Side-chain changes in a minibinder against a DUF6504 domain-containing protein

The binder covers a patch of β-strands and adjoining loops on a DUF6504 domain-containing protein, where exposed hydrophobic side chains lie among glutamines and charged residues. The structures and effects on binding described here are a prediction model's estimates, presumably reasonable but not measured.

Target sequence: MDTMHREEVATVWTTSSGAPERFIWHRRRFIVCARPIPWMSRVRWWKDNTDLVGTKNALMVERPMWQVQAKALDDGEMLIFDLAVGAGPQWSIRVVSD

Starting binder, 81 residues: SLEERLLRELEKEYPGLAEIARDFFEEIKDYKFSDEEKELLEKLLDIVENGGGSEEAEQEFRREFMIFEHRIRKKIKRQRQ

Modelled complex:
């Protein structure tokens, strides 16, 4: 299944307040370097969209997010990621800027 | 300048962000922005001008400014190599 190409995951460790502090993505270890920025992403509930074309925007789901600047421990490269808070240690991740 | 205009608009509703942005512009005061970087500055200005002091606009600005800072710092680092 190709779901990994649409939405990748990282294994995340958080501070006591729930902010991401370190994570593993693509077998690479990252350390969050700057203050992570929380925000709420608004996404449609599209799971039932195919049956309710006229009402596909009826439910807006807020998705808790963090934008982080993080340093890769292997080569020191700084990248910016978006992390979507998950129910467990596996959070969805997207590269925003390399 | 776009920087000066951005700082003025930030100071109206977001003085903490104005301080952050001012510190960064002082850090890079000799840097000449490319056309692409000027477009990012205009996007940042639009967020502030259209945000009405909202927390959502503040968060959007912080995210976009983080990207802006990152790209410029990376470009400066590359030029020093």

The starting design meets the target through helix 4. Binder Arg62, Arg63 and Met66 gather around target Ile37, while binder Ile67 and His70 cover target Ile80, and binder Lys74 reaches the target's C-terminus. Each variant is made from, and compared with, the best design so far. All changes are in the binder.

The first variant combines Arg62→Trp, Arg63→Met and Lys74→Arg, and it strongly underperforms the start in silico. It removes an arginine near the like-charged target Arg35, but also binder Arg63, which rests against target Ile37, Trp39 and Gln67. The variant cannot be placed reliably on the target, so its new contacts are unknown.

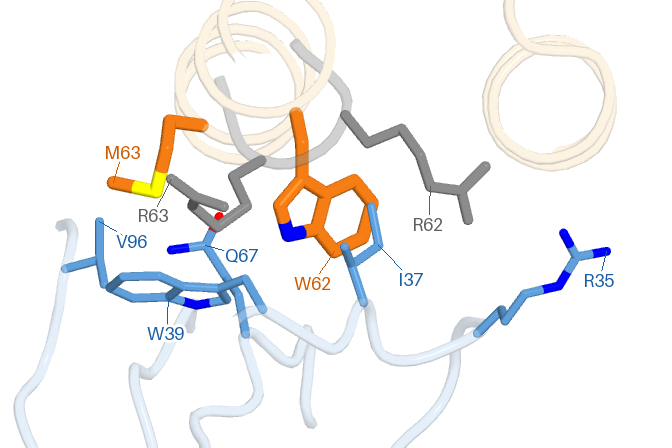
Arg63→Met and Arg62→Trp near target Arg35, Ile37 and Trp39, with old side chains gray, new ones orange and target residues blue. Each close-up shows one of several predicted models, with close polar atoms joined by dashes; some don't hold up in repeat predictions, and the text doesn't count them.

With Ile67→Trp, His70→Trp and Lys74→Leu, computed binding drops sharply. The original histidine hydrogen-bonds to target Gln69, and the lysine forms a salt bridge with target Glu77 that leucine cannot make. No dependable complex emerges, perhaps partly because two tryptophans crowd target Ile80.

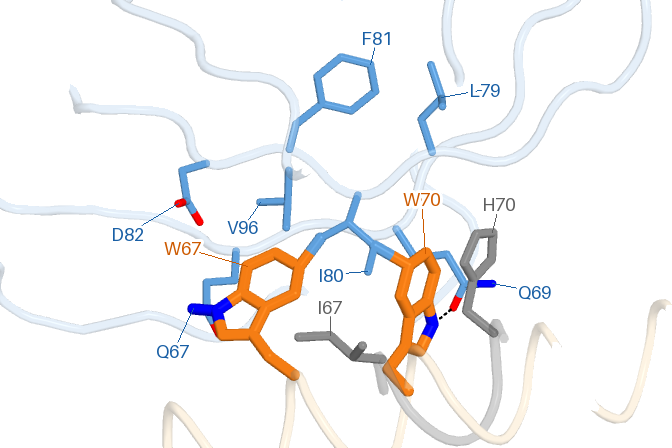
Ile67→Trp and His70→Trp beside target Gln69, Ile80 and Val96.

Ile67→Phe alone sends computed binding far down. Isoleucine sits against target Ile80 and Val96, whereas the phenylalanine variant has no well-defined binding mode. Both residues are hydrophobic, so the ring's shape may be the difficulty in this setting.

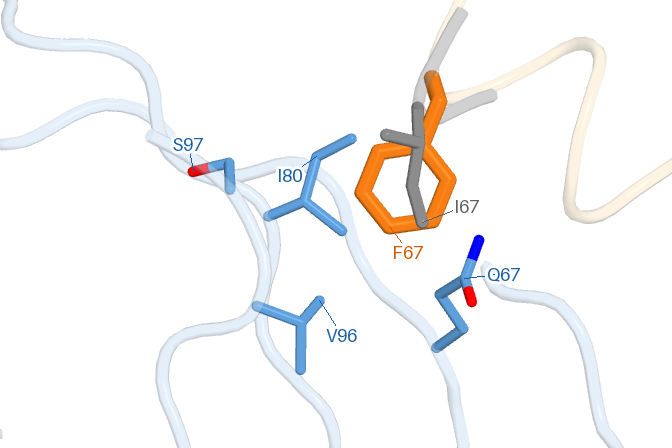
Ile67→Phe near target Ile80, Val96 and Ser97.

Combining Ile67→Phe with Asn50→Glu and Gln59→Ala also underperforms by a wide margin in silico. Binder Asn50, in helix 3, has no lasting target contact, and Gln59 only grazes target Ile37 and Pro38. These peripheral changes do not rescue the phenylalanine, and placement remains uncertain.

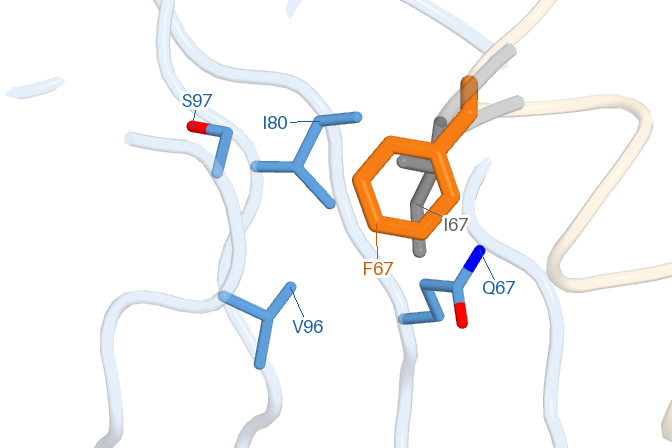
The Ile67→Phe change of this variant, with target Gln67, Ile80 and Val96.

Computed binding falls steeply for Ile67→Met, and no credible complex is predicted. Flexible, unbranched methionine may cover target Ile80 and Val96 less firmly than isoleucine does.

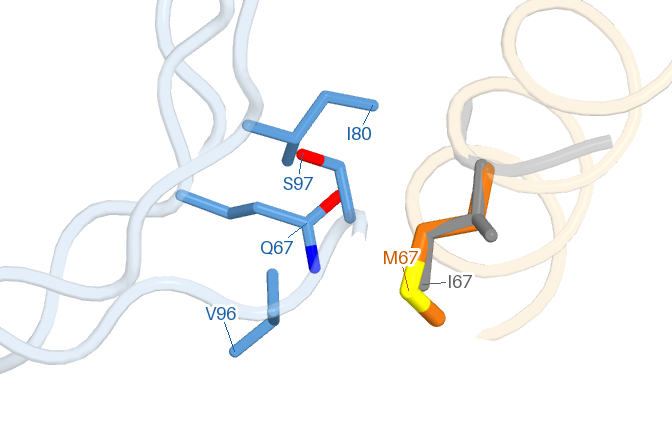
Ile67→Met beside target Ile80 and Val96.

A variant carrying Gln59→Ser, Arg63→Phe and Lys74→Tyr greatly underperforms in silico. Aromatic rings replace two long, charged side chains, one lying on target Trp39 and the other bonded to target Glu77 and the backbone of Asp98. Either loss could matter, but the modelled arrangement is too uncertain to tell.

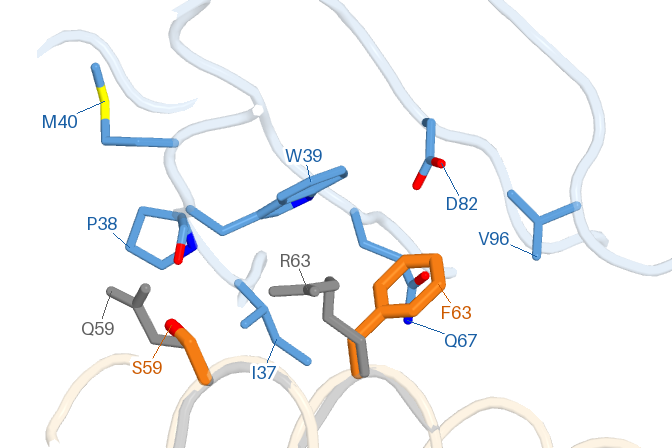
Arg63→Phe and Gln59→Ser, overlaid on the earlier design's pose, near target Ile37, Pro38 and Trp39.

Ile67→Val, His70→Phe and Lys74→Ile together lower computed binding substantially. Valine keeps target Ile80 but no longer reaches Val96. Phenylalanine covers target Met78, Ile80 and Ser97 as histidine does, without the hydrogen bond to Gln69, and isoleucine keeps none of the lysine's contacts. The backbone hydrogen bond between binder Arg63 and target Gln67 also disappears. The variant seems to surrender polar anchors without gaining packing.

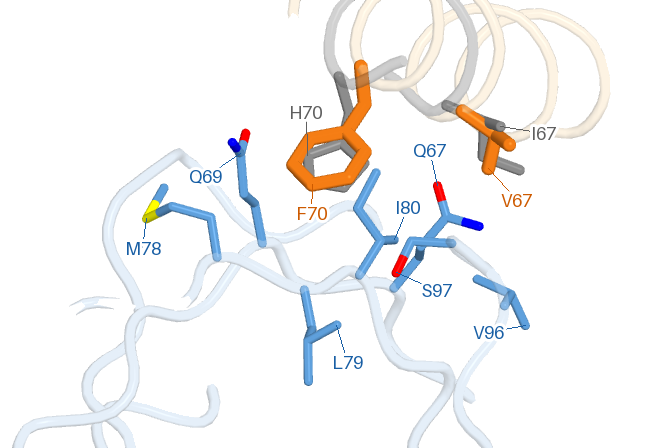
His70→Phe and Ile67→Val with target Gln69, Met78, Ile80 and Val96.

For Gln59→Arg, Arg63→Ala and Ile67→Ala, computed binding goes down heavily. Alanine is probably too short to replace the packing of binder Arg63 on target Ile37 and Trp39, or of binder Ile67 on target Ile80 and Val96. The binder finds no convincing position.

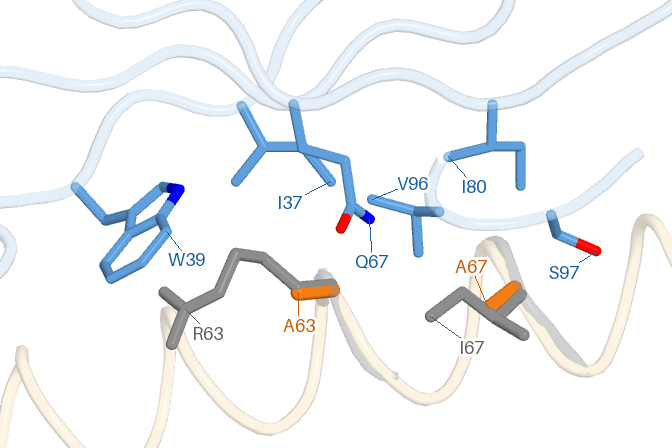
Arg63→Ala and Ile67→Ala, superimposed on the earlier pose, near target Ile37, Trp39 and Ile80.

On its own, His70→Met markedly underperforms in silico. Methionine lies against target Gln69, Met78, Leu79 and Ile80, but the histidine's hydrogen bond to Gln69 is gone. Binder Lys74 also loses its bonds to target Glu77 and Asp98, and binder Arg63 its backbone hydrogen bond to target Gln67. The new packing apparently does not repay these losses.

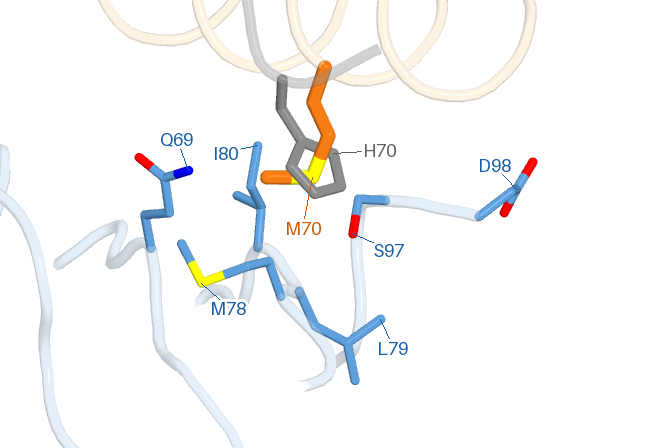
His70→Met among target Gln69, Met78, Leu79 and Ile80.

Arg63→Val, Ile67→Tyr and His70→Leu bring a large fall in computed binding. Three side chains spanning target Trp39 to Met78 change shape at once, and leucine cannot hydrogen-bond to target Gln69. Without a trustworthy complex, the cause stays open.

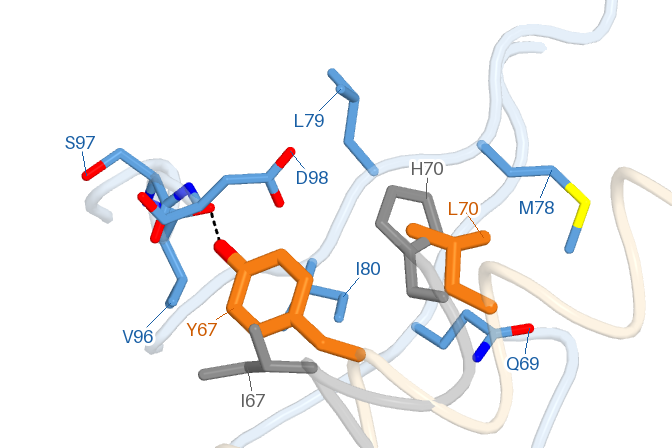
His70→Leu and Ile67→Tyr near target Gln69, Ile80 and Val96.

The variant with Leu44→Phe, Gln59→Glu and His70→Arg underperforms severely in silico and has no reliable placement. Arginine may fit poorly where histidine meets target Met78 and Ile80. Binder Leu44 makes no regular target contact, although changing it could disturb the binder's own fold.

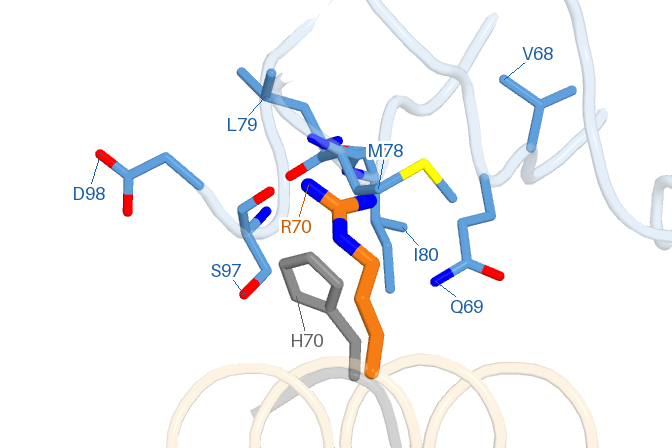
His70→Arg, laid over the earlier pose, beside target Gln69, Met78 and Ile80.

Ile67→Phe, His70→Met and Arg73→His together outperform the start in silico, and this variant becomes the best design so far. Phenylalanine spreads over target Ile80, Val96, Ser97 and Asp98, while methionine covers target Gln69, Met78, Leu79 and Ile80. Binder His73, unlike the arginine it replaces, engages the target, touching Met78 and hydrogen-bonding to Gln69. Since the other two changes are each unfavorable alone, His73 plausibly makes them workable by supplying the bond that binder His70 gives up.

The binder also shifts. In helix 2, its Leu17 reaches target Ile37 and its Glu19 forms a salt bridge with target Arg35. Binder Arg62 leaves that like charge and now lies on target Ile37 and Trp39, which binder Arg63 vacates.

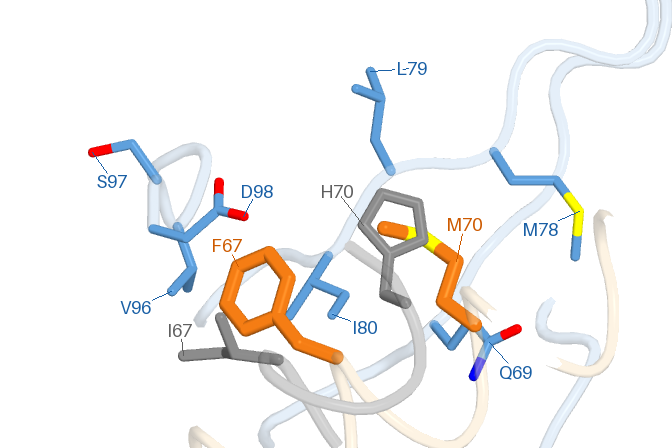
His70→Met and Ile67→Phe with target Met78, Ile80, Val96 and Ser97.

On this new background, Glu19→Trp, Asp23→Trp and Arg62→Met drive computed binding far down. Both helix 2 acids pair with target Arg35, and the arginine hydrogen-bonds to target Gln67. Losing these polar groups may explain why no clear binding mode remains.

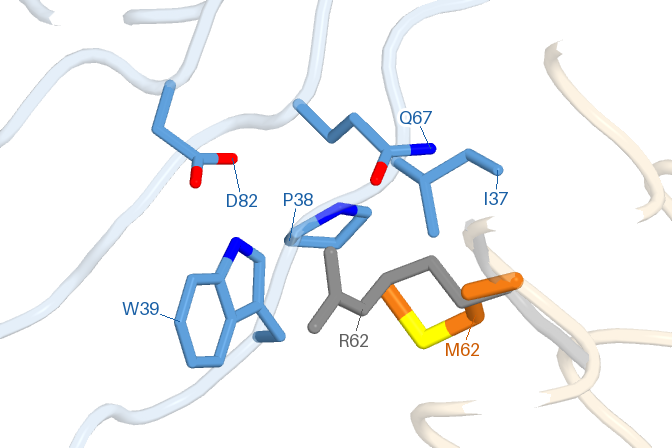
Arg62→Met, overlaid on the earlier pose, near target Ile37, Trp39 and Gln67.

The single change Met66→Ile strongly underperforms in silico. This methionine lies at the center of the interface, touching target Ile37, Gln67, Val68, Gln69 and Ile80. Shorter, β-branched isoleucine probably cannot span that surface, though its own contacts cannot be assigned.

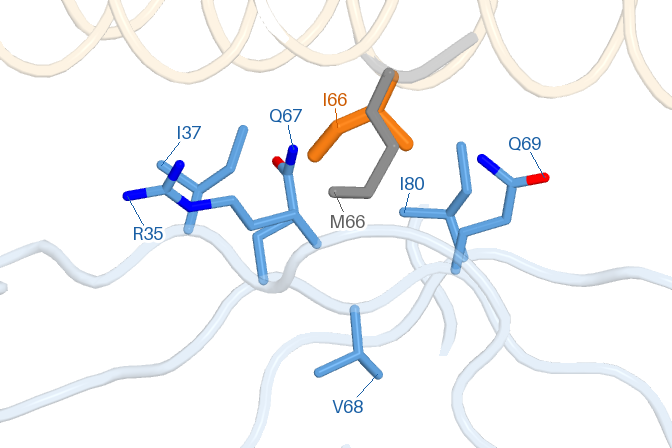
Met66→Ile, superimposed on the earlier pose, among target Ile37, Gln67, Gln69 and Ile80.

After Glu69→Ala, computed binding is much lower and the binder's position is uncertain. The glutamate only brushes target Ala34 and Gln69, so the contacts do not explain so large an effect.

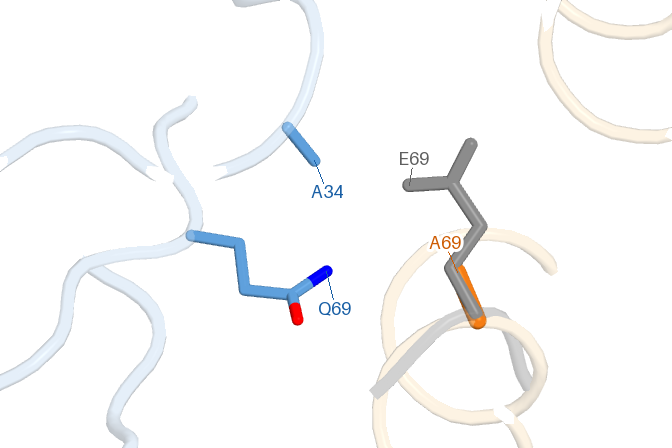
Glu69→Ala, laid over the earlier pose, beside target Ala34 and Gln69.

Lys77→Glu raises computed binding and is carried forward. The lysine hydrogen-bonds to the backbone of target Gly76, whereas the glutamate forms a salt bridge with target Lys71 and rests on Met78. A negative charge appears to complement this edge of the site better than a positive one.

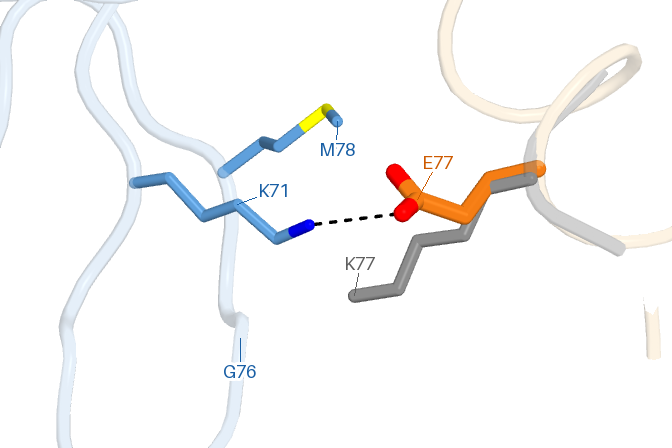
Lys77→Glu with target Lys71, Gly76 and Met78.

Adding Glu55→Pro, Glu64→Pro and Glu69→Arg outperforms the best design so far in silico, and all three changes are kept. Arginine turns a glancing contact into packing on target Ala34 and hydrogen bonds to target Gln69 and the backbone of Arg35. Neither proline contacts the target consistently, and the salt bridge from binder Glu55 to target Arg42 is lost. Binder Phe65 gains contact with target Ile37, while binder Arg62 loses its backbone hydrogen bond to target Gln67. The new arginine's reach is one possible explanation, but no variant separates it from the prolines.

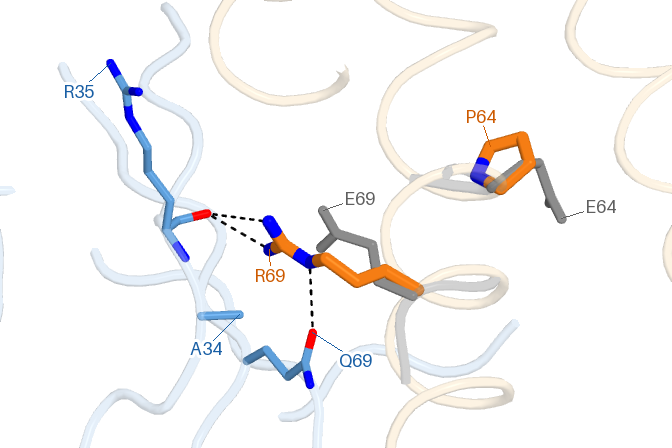
Glu69→Arg and Glu64→Pro, shown with target Ala34, Arg35 and Gln69.

Arg5→Glu, Ala18→Gly and Glu60→Lys leave computed binding essentially unchanged and are not retained. These positions, in helices 1, 2 and 4, make no persistent target contact before or after, which is consistent with the outcome.

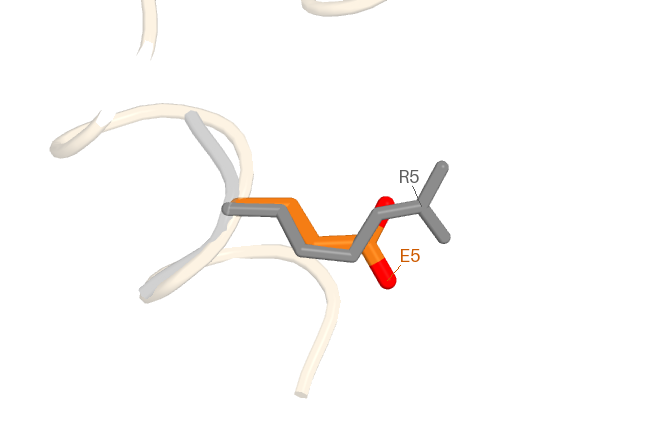
Arg5→Glu, with no target residue near enough to be drawn.

With Arg62→Tyr, Phe67→Gln and Lys74→Val, computed binding declines sharply. The changes remove the arginine bonded to target Gln67, the ring covering target Ile80 and Val96, and the lysine resting on target Met78. Lost hydrophobic cover may contribute, but there is no dependable complex to confirm it.

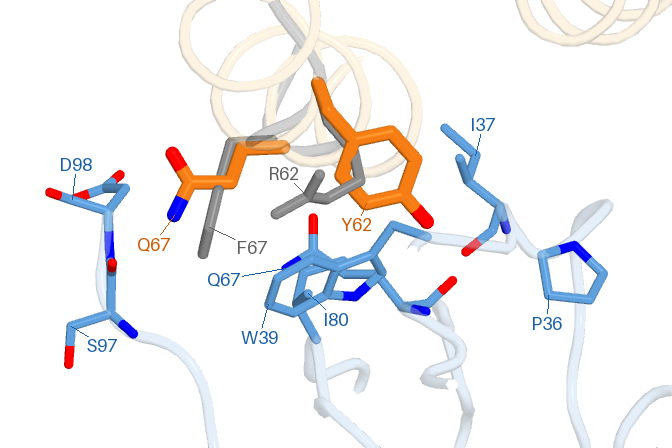
Phe67→Gln and Arg62→Tyr, overlaid on the earlier pose, near target Ile37, Trp39, Gln67 and Ile80.

The best design overall carries Glu55→Pro, Glu64→Pro, Ile67→Phe, Glu69→Arg, His70→Met, Arg73→His and Lys77→Glu. It far outperforms the start in silico, and its interface is predicted with confidence.

Final binder: SLEERLLRELEKEYPGLAEIARDFFEEIKDYKFSDEEKELLEKLLDIVENGGGSPEAEQEFRRPFMFFRMRIHKKIERQRQ

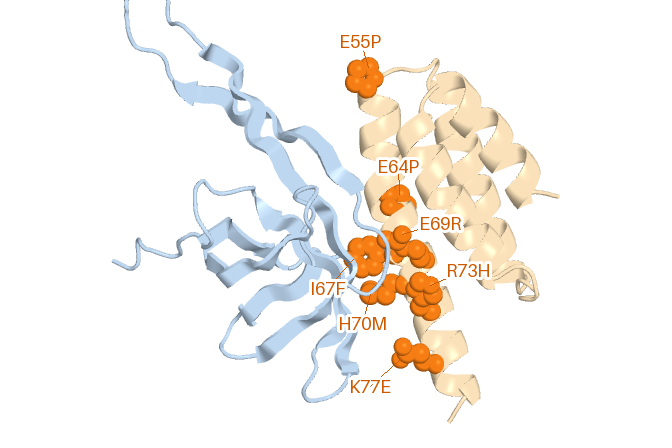
The whole final complex, with the target pale blue, the binder pale orange and side chains that differ from the start as orange spheres.

Against this target, the predictions favor a helix with a hydrophobic center: binder Met66 spanning target Ile37 and Ile80, binder Phe67 over target Ile80 and Val96, and binder Met70 along target Met78 to Ile80. The latter two are favored only as a set with binder His73, and every retained design offers target Gln69 a hydrogen-bond partner. Around this center, the favored design has long, hydrogen-bonding arginines at binder positions 62 and 69, facing target Gln67 and Gln69. It also has acids at positions 19 and 23 for target Arg35, and at 77 for target Lys71.

The predictions disfavor isoleucine at binder position 66, alanine at 69, and exchanging hydrogen bonds or salt bridges for hydrophobic bulk with nothing to replace them. They also favor judging neighboring helix positions together, since a change that lowers computed binding alone can belong to a combination that raises it.